A patch of protein made of small alanines, rigid prolines and a scattering of polar and oily side chains poses an awkward chemical problem. A binder has to fit closely enough to push water off the nonpolar surfaces without leaving the polar groups buried and unpaired. Here that patch spans helix and loop on a phage tail assembly chaperone-like domain-containing protein from Azospirillum, and the binder is a nanobody.

Target sequence: MRIKITGDWGSIKAEVARRLAETDRYMQPDFPLTEACRQALTAYRQALRDLNHTFTSPAEVVFPPQPTIEKVKA

Starting nanobody: ELQLVESGGGLVQAGGSLTVSCAASGFKIFYFPMGWSRQAPGKERELVAGINVVGRTKYADTVKGRFTISRDNAKNTLYLQMNSLKPEDTAMYYCARSLGGFDFRGPNTYWGQGTQVTVSG

This is the structural model for those sequences.
Amino acid sequence: MRIKITGDWGSIKAEVARRLAETDRYMQPDFPLTEACRQALTAYRQALRDLNHTFTSPAEVVFPPQPTIEKVKA
Amino acid sequence: ELQLVESGGGLVQAGGSLTVSCAASGFKIFYFPMGWSRQAPGKERELVAGINVVGRTKYADTVKGRFTISRDNAKNTLYLQMNSLKPEDTAMYYCARSLGGFDFRGPNTYWGQGTQVTVSG
């Protein structure tokens, strides 16, 4: 599902910051992610950081899909 | 275990067409930048085409307009359609997964074993 973001870089940067902050806790070294999920989150977060490089116009921006969190069993 | 298995290579005459495929397992291609590189004898491996997580594509200038990268997320398979093939396209073609970016040269890039494409004529 695509969330509608306004067509300016300020709004895009705010949404990027929200998505990065939302995933920060999963990137802690002791969070028990599967390796597959850790790699997918790494790729997701890099794609967020690269959005203004990938797209030259804020109106064209498409956000990367957020991975489902997958934890190793205790 | 992560695997990338290329297939569909073969011998084709100049001007012909060929599609190569890359079946991925151990991860979902939907979440990663994916691409094709090639290596001819005596040359360095070079990027041919890439597609990122938001569907943007990049092509080497030497193949632009002739090659098309695509993916089928339901089949977890990456494709490269090659049209108007030239003898210079002869190479081993490798599927790649990146954790970021389109250059597929970083330390976290994962490669398949390759499929040979030979263009005669």
């Amino acid at each position: 599902m695509r969330i509608k973001i306004t067509g300016d870089w300020g709004s895009i940067k705010a949404e990027v910051a929200r998505r990065l902050a939302e995933t920060d806790r999963y990137m802690q070294p002791d969070f028990p992610l599967t390796e597959a999920c850790r790699q997918a989150l790494t790729a997701y977060r890099q794609a967020l950081r690269d959005l203004n490089h990938t797209f030259t116009s804020p109106a064209e921006v498409v956000f990367p899909p957020q991975p489902t969190i997958e934890k190793v069993k205790a | 275990e992560l695997q990338l298995v290329e297939s569909g290579g073969g011998l084709v005459q100049a001007g012909g067409s060929l599609t190569v495929s890359c079946a991925a397992s151990g991860f979902k291609i939907f979440y990663f930048p994916m691409g094709w590189s090639r290596q001819a004898p005596g040359k360095e491996r070079e990027l041919v085409a890439g597609i990122n997580v938001v569907g943007r594509t990049k092509y080497a200038d030497t193949v632009k307009g002739r090659f098309t990268i695509s993916r089928d997320n339901a089949k977890n398979t990456l494709y490269l359609q090659m049209n108007s093939l030239k003898p210079e396209d002869t190479a081993m073609y490798y599927c790649a997964r990146s954790l970021g970016g389109f250059d597929f040269r970083g330390p976290n890039t994962y490669w398949g074993q390759g499929t040979q494409v030979t263009v005669s004529g």

All structures and binding outcomes here are computed predictions, not laboratory measurements. Numbering runs sequentially along each chain and follows no antibody scheme. Each trial makes replacements in the nanobody's binding loops (CDR1, CDR2 and CDR3), starting from the best design so far, the incumbent.

## Trial 1: Position 31

Problem: What happens on changing Tyr31 to Ala in CDR1?

Solution: The variant is predicted to bind far worse. The tyrosine lies against target Ala40, Pro65 and Pro67, and with alanine no reliable complex emerges. Aromatic rings sit well on prolines, and a lone methyl group probably cannot span that space.

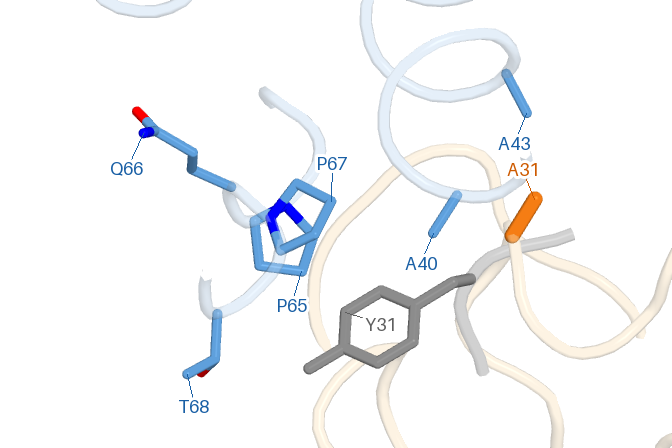
Tyr31 to Ala, with the old side chain gray, the new one orange, and target residues including Ala40, Pro65 and Pro67 blue. Each close-up shows one of several predicted models, with close polar atoms joined by dashes; the text goes by what most predictions agree on, which may be fewer bonds.

## Trial 2: Positions 32 and 53

Problem: How do Phe32 to Ser in CDR1 and Val53 to Thr in CDR2 fare together?

Solution: Predicted binding is much worse. Phe32 covers target Gln39, Ala40 and Ala43, and Val53 meets target Pro64, but the variant cannot be placed with confidence. Both replacements bring hydroxyls to largely nonpolar contacts, so either could be responsible.

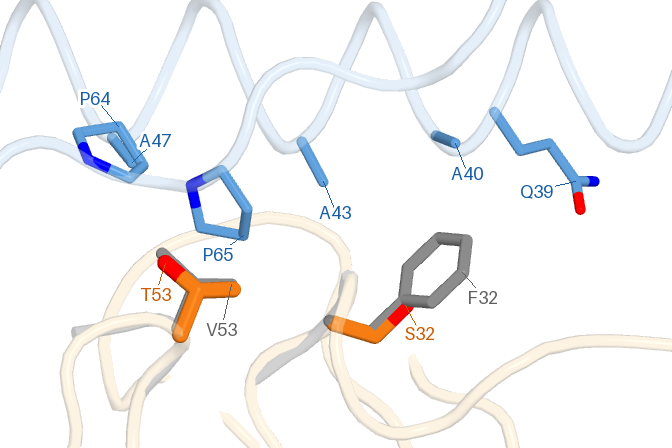
Phe32 to Ser and Val53 to Thr, overlaid on the earlier pose near target Ala40, Ala43 and Pro64.

## Trial 3: Positions 30 and 31

Problem: What does CDR1 make of Phe30 to Met with Tyr31 to Pro?

Solution: This pair is predicted to bind far worse. Both original rings rest on target Pro65, and without them the docking becomes uncertain. Proline has little reach and may also bend the loop, though its effect is not isolated.

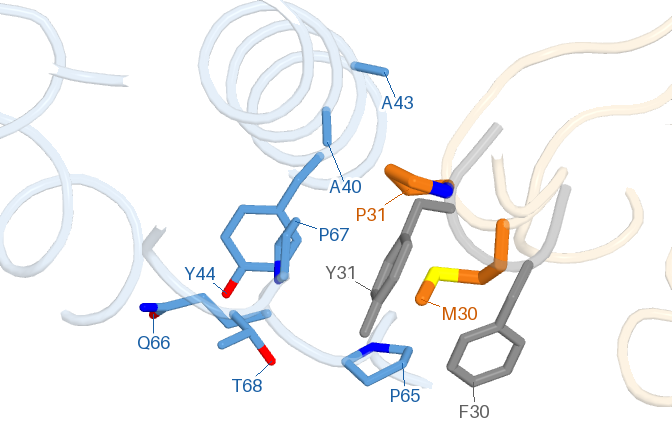
Tyr31 to Pro and Phe30 to Met beside target Ala40, Pro65 and Pro67.

## Trial 4: Position 33

Problem: What follows from changing Pro33 to Leu in CDR1?

Solution: Much worse binding is predicted. The proline only grazes target Ala43, yet the leucine variant has no dependable placement. That slight contact hardly explains the loss; perhaps proline shapes the loop, or leucine is too bulky.

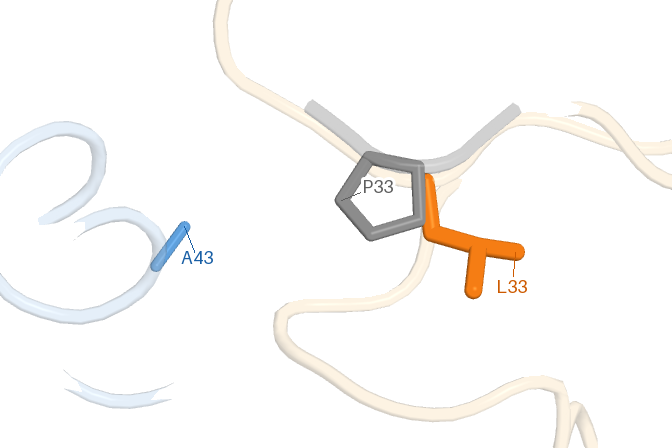
Pro33 to Leu next to target Ala43.

## Trial 5: Position 100

Problem: Does changing Gly100 to Asn in CDR3 alter the picture?

Solution: The variant is predicted to bind about as well, and the incumbent stays. Asparagine settles against target Gln46, which glycine only brushes, while binder Val54 loses touch with target Val62. The gain and loss may cancel.

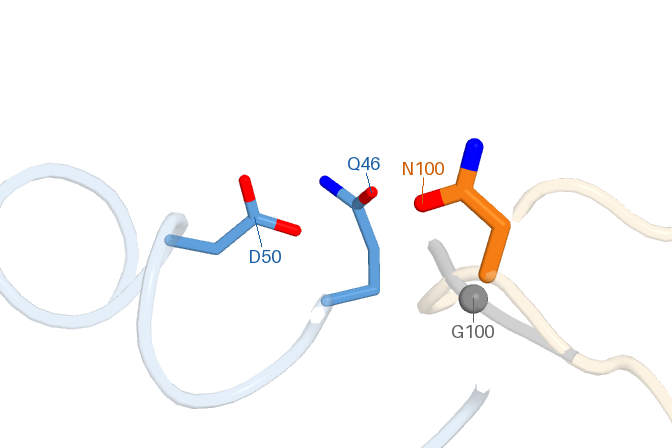
Gly100 to Asn near target Gln46 and Asp50.

## Trial 6: Positions 56 and 99

Problem: What comes of Arg56 to Thr in CDR2 plus Leu99 to Tyr in CDR3?

Solution: The design is predicted to bind worse. Arg56 hydrogen-bonds to the backbone of target Thr54 and leans on target Phe55, while Leu99 meets target Gln39. The variant's arrangement is uncertain, and either threonine's short reach or tyrosine's bulk could be the cause.

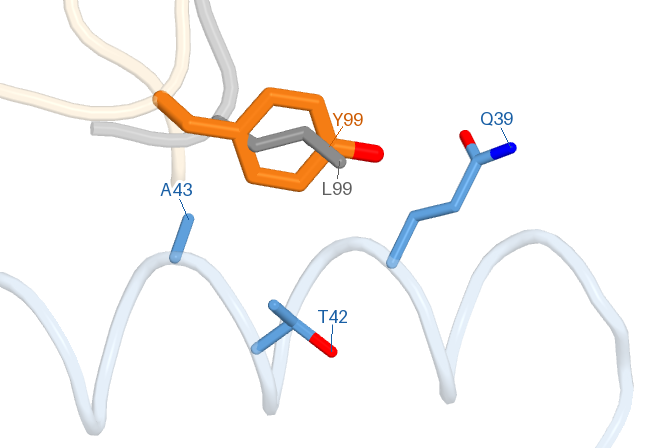
Leu99 to Tyr beside target Gln39, Thr42 and Ala43.

## Trial 7: Positions 32 and 52

Problem: How about Phe32 to Tyr in CDR1 with Asn52 to Thr in CDR2?

Solution: Binding is predicted to be far worse. In the incumbent, Phe32 sits on the target helix and Asn52 skims target Thr54; the variant finds no convincing fit. Tyrosine's hydroxyl may lack a partner among the target's alanines, although the threonine could also contribute.

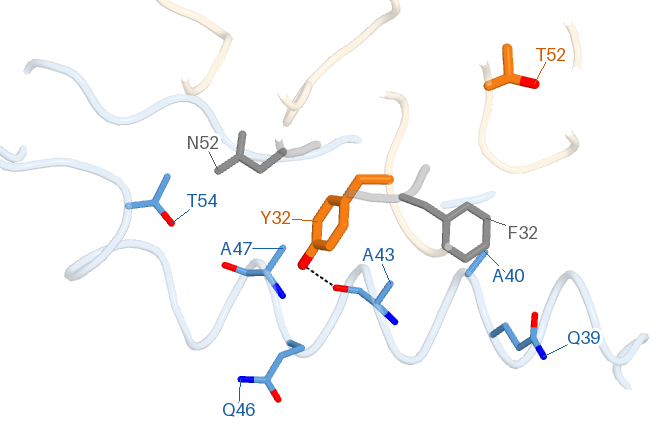
Phe32 to Tyr and Asn52 to Thr with target Gln39, Ala40, Ala43 and Thr54.

## Trial 8: Positions 99 and 100

Problem: What do Leu99 to His and Gly100 to Lys do in CDR3?

Solution: Together they make predicted binding worse. Leucine's contact with target Gln39 and glycine's light touch on target Gln46 give way to an unresolved interface. Both new side chains are more polar and may be costly to draw out of water.

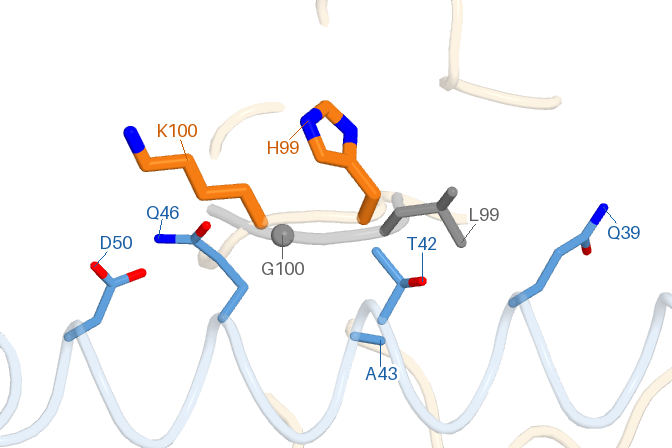
Leu99 to His and Gly100 to Lys near target Gln39, Gln46 and Asp50.

## Trial 9: Positions 53 and 56

Problem: What is the effect of Val53 to Leu with Arg56 to Lys in CDR2?

Solution: The variant is predicted to bind better and becomes the incumbent. Where valine reaches only target Pro64, leucine also meets Ala47 and Pro65, bridging the target's helix and loop. Lysine gives up the backbone hydrogen bond but lies along target Thr54 and Phe55. Extra nonpolar burial is a plausible cause, though this trial cannot divide the credit.

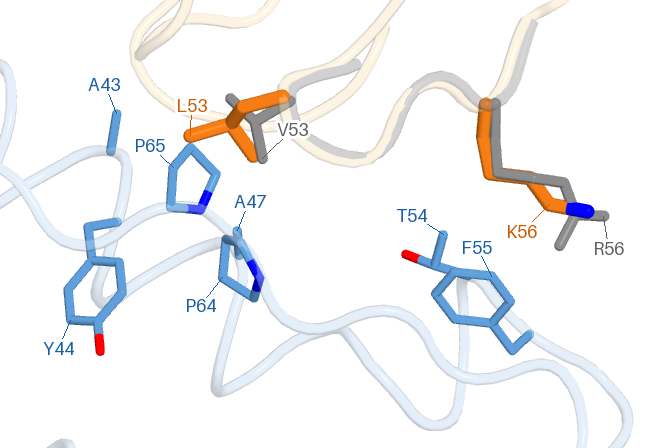
Val53 to Leu and Arg56 to Lys among target Ala47, Thr54, Phe55, Pro64 and Pro65.

## Trial 10: Position 54

Problem: Next door in CDR2, what does Val54 to Met do?

Solution: Better binding is predicted, and methionine is carried forward. Valine touches target Phe55 and Pro64; methionine keeps both and adds target Ala47, Thr54 and Val62. Its long, flexible side chain seems to follow contours that branched valine cannot reach.

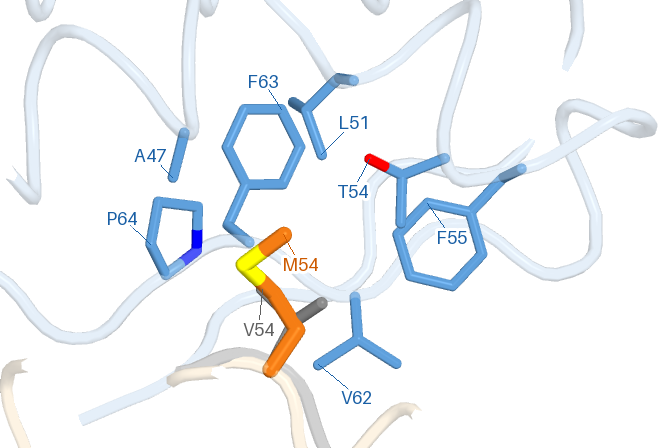
Val54 to Met among target Ala47, Thr54, Phe55, Val62 and Pro64.

## Trial 11: Position 53

Problem: With Met54 in place, what happens on returning Leu53 to Val?

Solution: The reversal is predicted to bind far worse, so leucine stays. Valine holds on to target Pro64 but loses Ala47 and Pro65. This isolates leucine's value in the current design and suggests that its bridge from helix to loop matters.

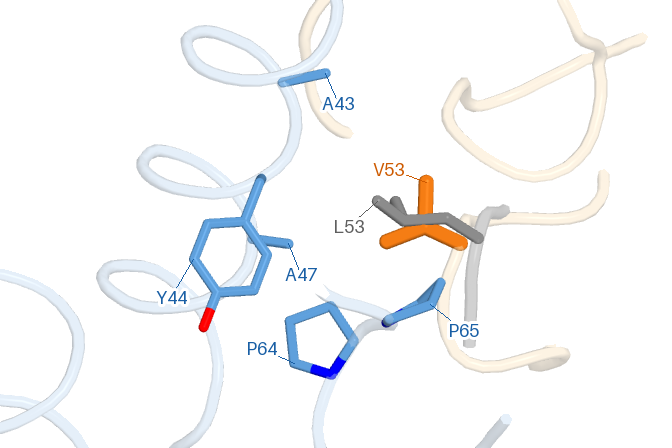
Leu53 to Val beside target Ala47, Pro64 and Pro65.

## Trial 12: Positions 32 and 99

Problem: How does the incumbent take Phe32 to Glu in CDR1 and Leu99 to Ile in CDR3?

Solution: Predicted binding becomes much worse. Beforehand, Phe32 covers target Gln39, Ala40 and Ala43, and Leu99 touches target Thr42; afterward, no trustworthy pose remains. A charge against the alanines is the likelier culprit, but isoleucine cannot be cleared.

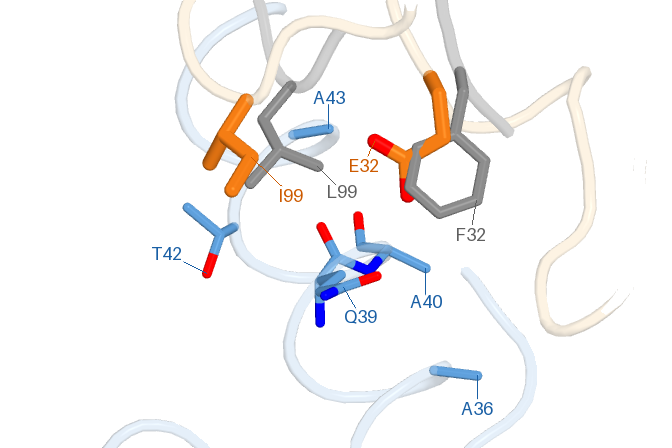
Leu99 to Ile and Phe32 to Glu along target Gln39, Ala40, Thr42 and Ala43.

## Trial 13: Positions 52 and 54

Problem: What results from Asn52 to Ala with Met54 to Phe in CDR2?

Solution: The combination is predicted to bind far worse. Met54 nestles between the target's helix and loop, Asn52 just reaches target Thr54, and the variant's position is unclear. A rigid ring may not fit where methionine bends, or asparagine may support the binder's loop.

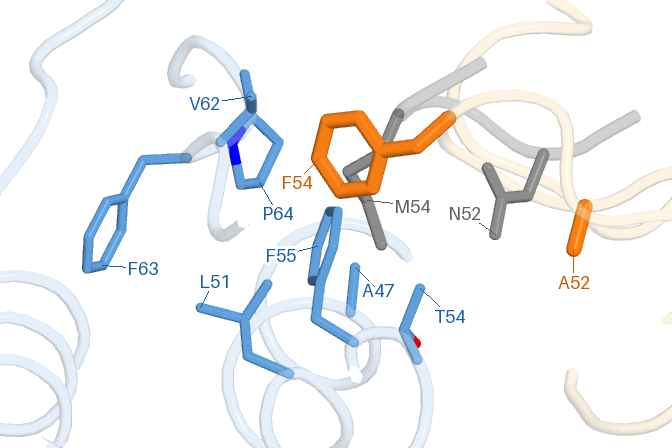
Met54 to Phe and Asn52 to Ala near target Ala47, Thr54, Phe55 and Pro64.

## Trial 14: Positions 30 and 31

Problem: Where do Phe30 to Ser and Tyr31 to Leu in CDR1 leave the design?

Solution: Predicted binding is essentially unchanged, and neither replacement is kept. Serine only grazes target Pro65, while leucine retains that contact but drops tyrosine's with target Ala40 and Pro67. Neither ring appears indispensable here. Leucine may supply bulk that alanine and proline lack, or the revised CDR2 may compensate.

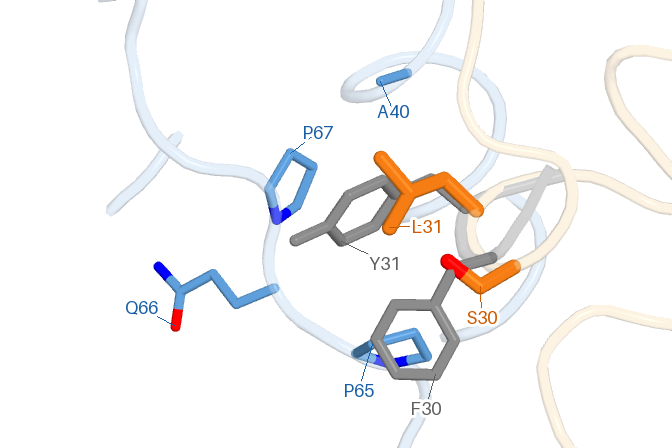
Tyr31 to Leu and Phe30 to Ser beside target Ala40, Pro65 and Pro67.

## Trial 15: Methionine at 32

Problem: What does Phe32 to Met do on its own in CDR1?

Solution: The variant is predicted to bind far worse. Methionine touches the same target residues, Gln39, Ala40 and Ala43, so the contacts do not explain the result. A flat, rigid ring may cover the helix more snugly than a flexible chain.

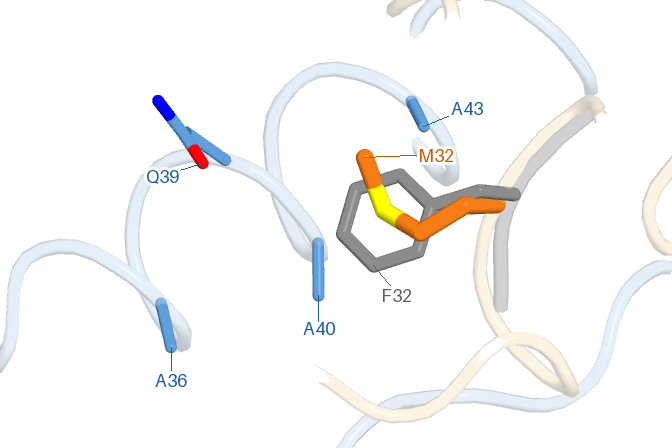
Phe32 to Met against target Gln39, Ala40 and Ala43.

## Trial 16: Leucine at 32

Problem: How does Phe32 to Leu compare with the incumbent?

Solution: Far worse binding is predicted. The ring's contacts with target Gln39, Ala40 and Ala43 give way to an uncertain pose. Leucine is also oily, so shape and size probably count here alongside hydrophobicity.

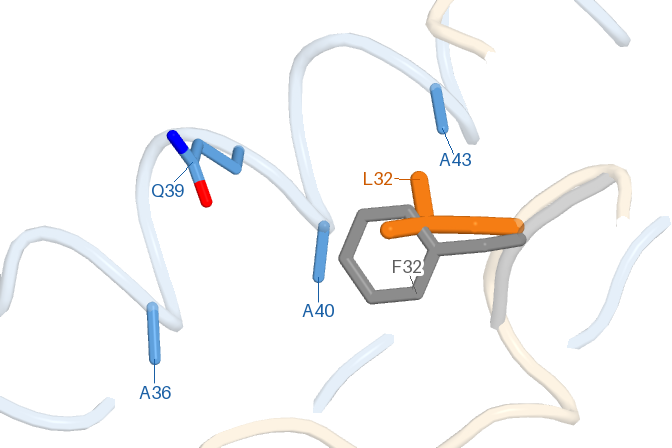
Phe32 to Leu, overlaid on the earlier pose by target Gln39, Ala40 and Ala43.

## Trial 17: Positions 30 and 56

Problem: What about Phe30 to Lys in CDR1 with Lys56 to Pro in CDR2?

Solution: This design is predicted to bind better, and both replacements enter the incumbent. Lys56 by now contacts only target Thr54, whereas proline also meets Phe55, and binder Met54 gains target Leu51. Lys30 keeps little of phenylalanine's contact with target Pro65. Proline may stiffen CDR2 in a useful shape, but neither replacement is tested alone.

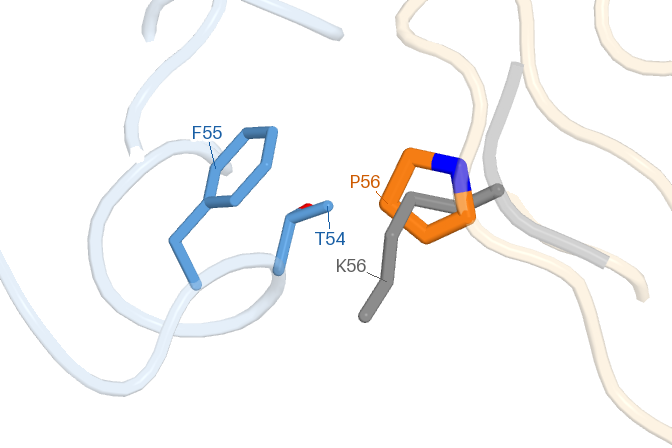
Lys56 to Pro beside target Thr54 and Phe55.

## Trial 18: Positions 30 and 99

Problem: How do Lys30 to Leu in CDR1 and Leu99 to Tyr in CDR3 play out?

Solution: The pair is predicted to bind worse. Leu30 restores packing against target Pro65, and Tyr99 adds target Ala43 to the existing Gln39 and Thr42, so the contacts leave the decline unexplained. Tyr99 also appears in trial 6, which casts suspicion on it without isolating it.

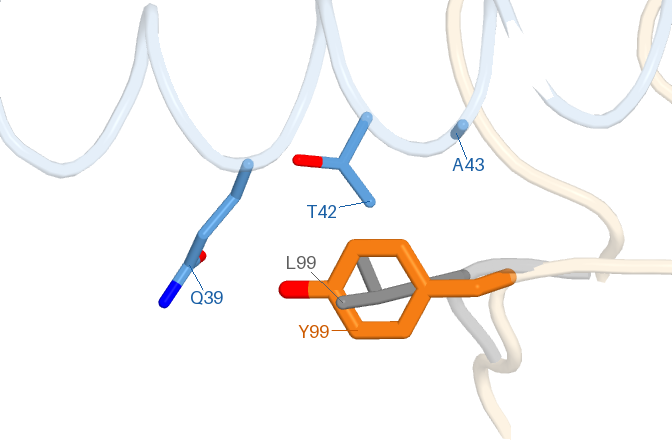
Leu99 to Tyr against target Gln39, Thr42 and Ala43.

## Trial 19: Glutamate at 32

Problem: What does Phe32 to Glu do with Leu99 left in place?

Solution: It is predicted to bind much worse, and the incumbent stands. With the ring gone from target Gln39, Ala40 and Ala43, no credible complex is found. Glutamate alone is enough for the loss, probably because alanine methyl groups offer its charge nothing in exchange for water.

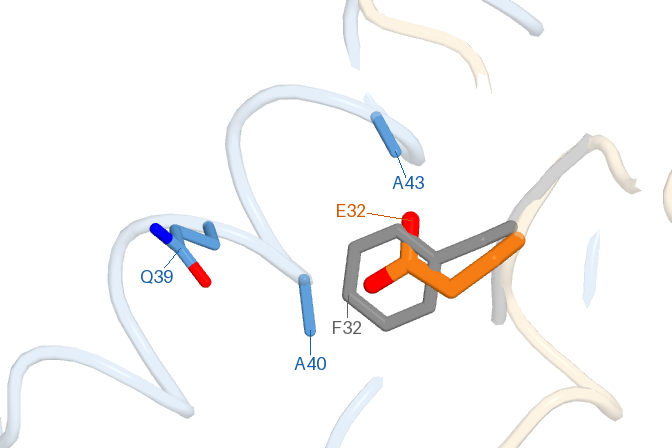
Phe32 to Glu, overlaid on the earlier pose near target Gln39, Ala40 and Ala43.

## The resulting design

The best design overall comes from trial 17 and differs from the start by Phe30 to Lys, Val53 to Leu, Val54 to Met and Arg56 to Pro. It is predicted to bind far better than the starting nanobody, with a confidently modelled interface.

Final sequence: ELQLVESGGGLVQAGGSLTVSCAASGFKIKYFPMGWSRQAPGKERELVAGINLMGPTKYADTVKGRFTISRDNAKNTLYLQMNSLKPEDTAMYYCARSLGGFDFRGPNTYWGQGTQVTVSG

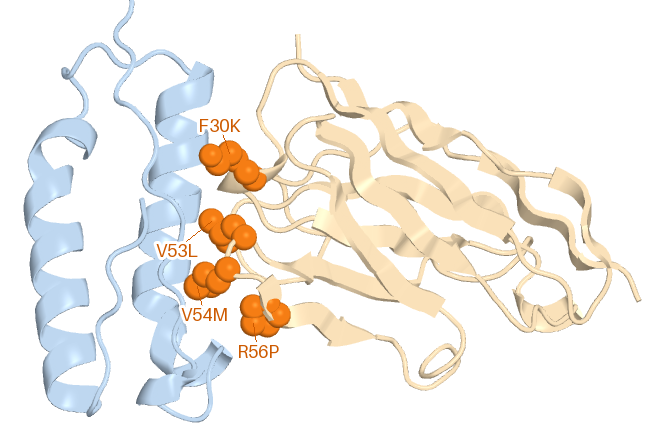
The whole final complex, with the target pale blue, the binder pale orange and the side chains that differ from the start as orange spheres.

## What this target wants

The predictions favor closely fitted nonpolar side chains. In CDR1, that means phenylalanine at 32 over target Gln39, Ala40 and Ala43, proline at 33, and a sizeable residue such as tyrosine at 31 against the target's prolines. Binder position 30 appears more forgiving.

In CDR2, they favor leucine at 53 and methionine at 54, both long enough to link target Ala47 with the loop around Pro64. Proline at 56 suits target Thr54 and Phe55, with no need for the original hydrogen bond. In CDR3, the best design retains Leu99 against target Gln39 and Thr42, and Arg97, never varied, hydrogen-bonded to target Gln39.

The predictions argue against replacing the binder's Phe32, even with methionine or leucine, against leucine at 33, and against shrinking 31 to alanine or 53 to valine. Paired replacements also suggest caution with aromatic rings at binder positions 54 and 99.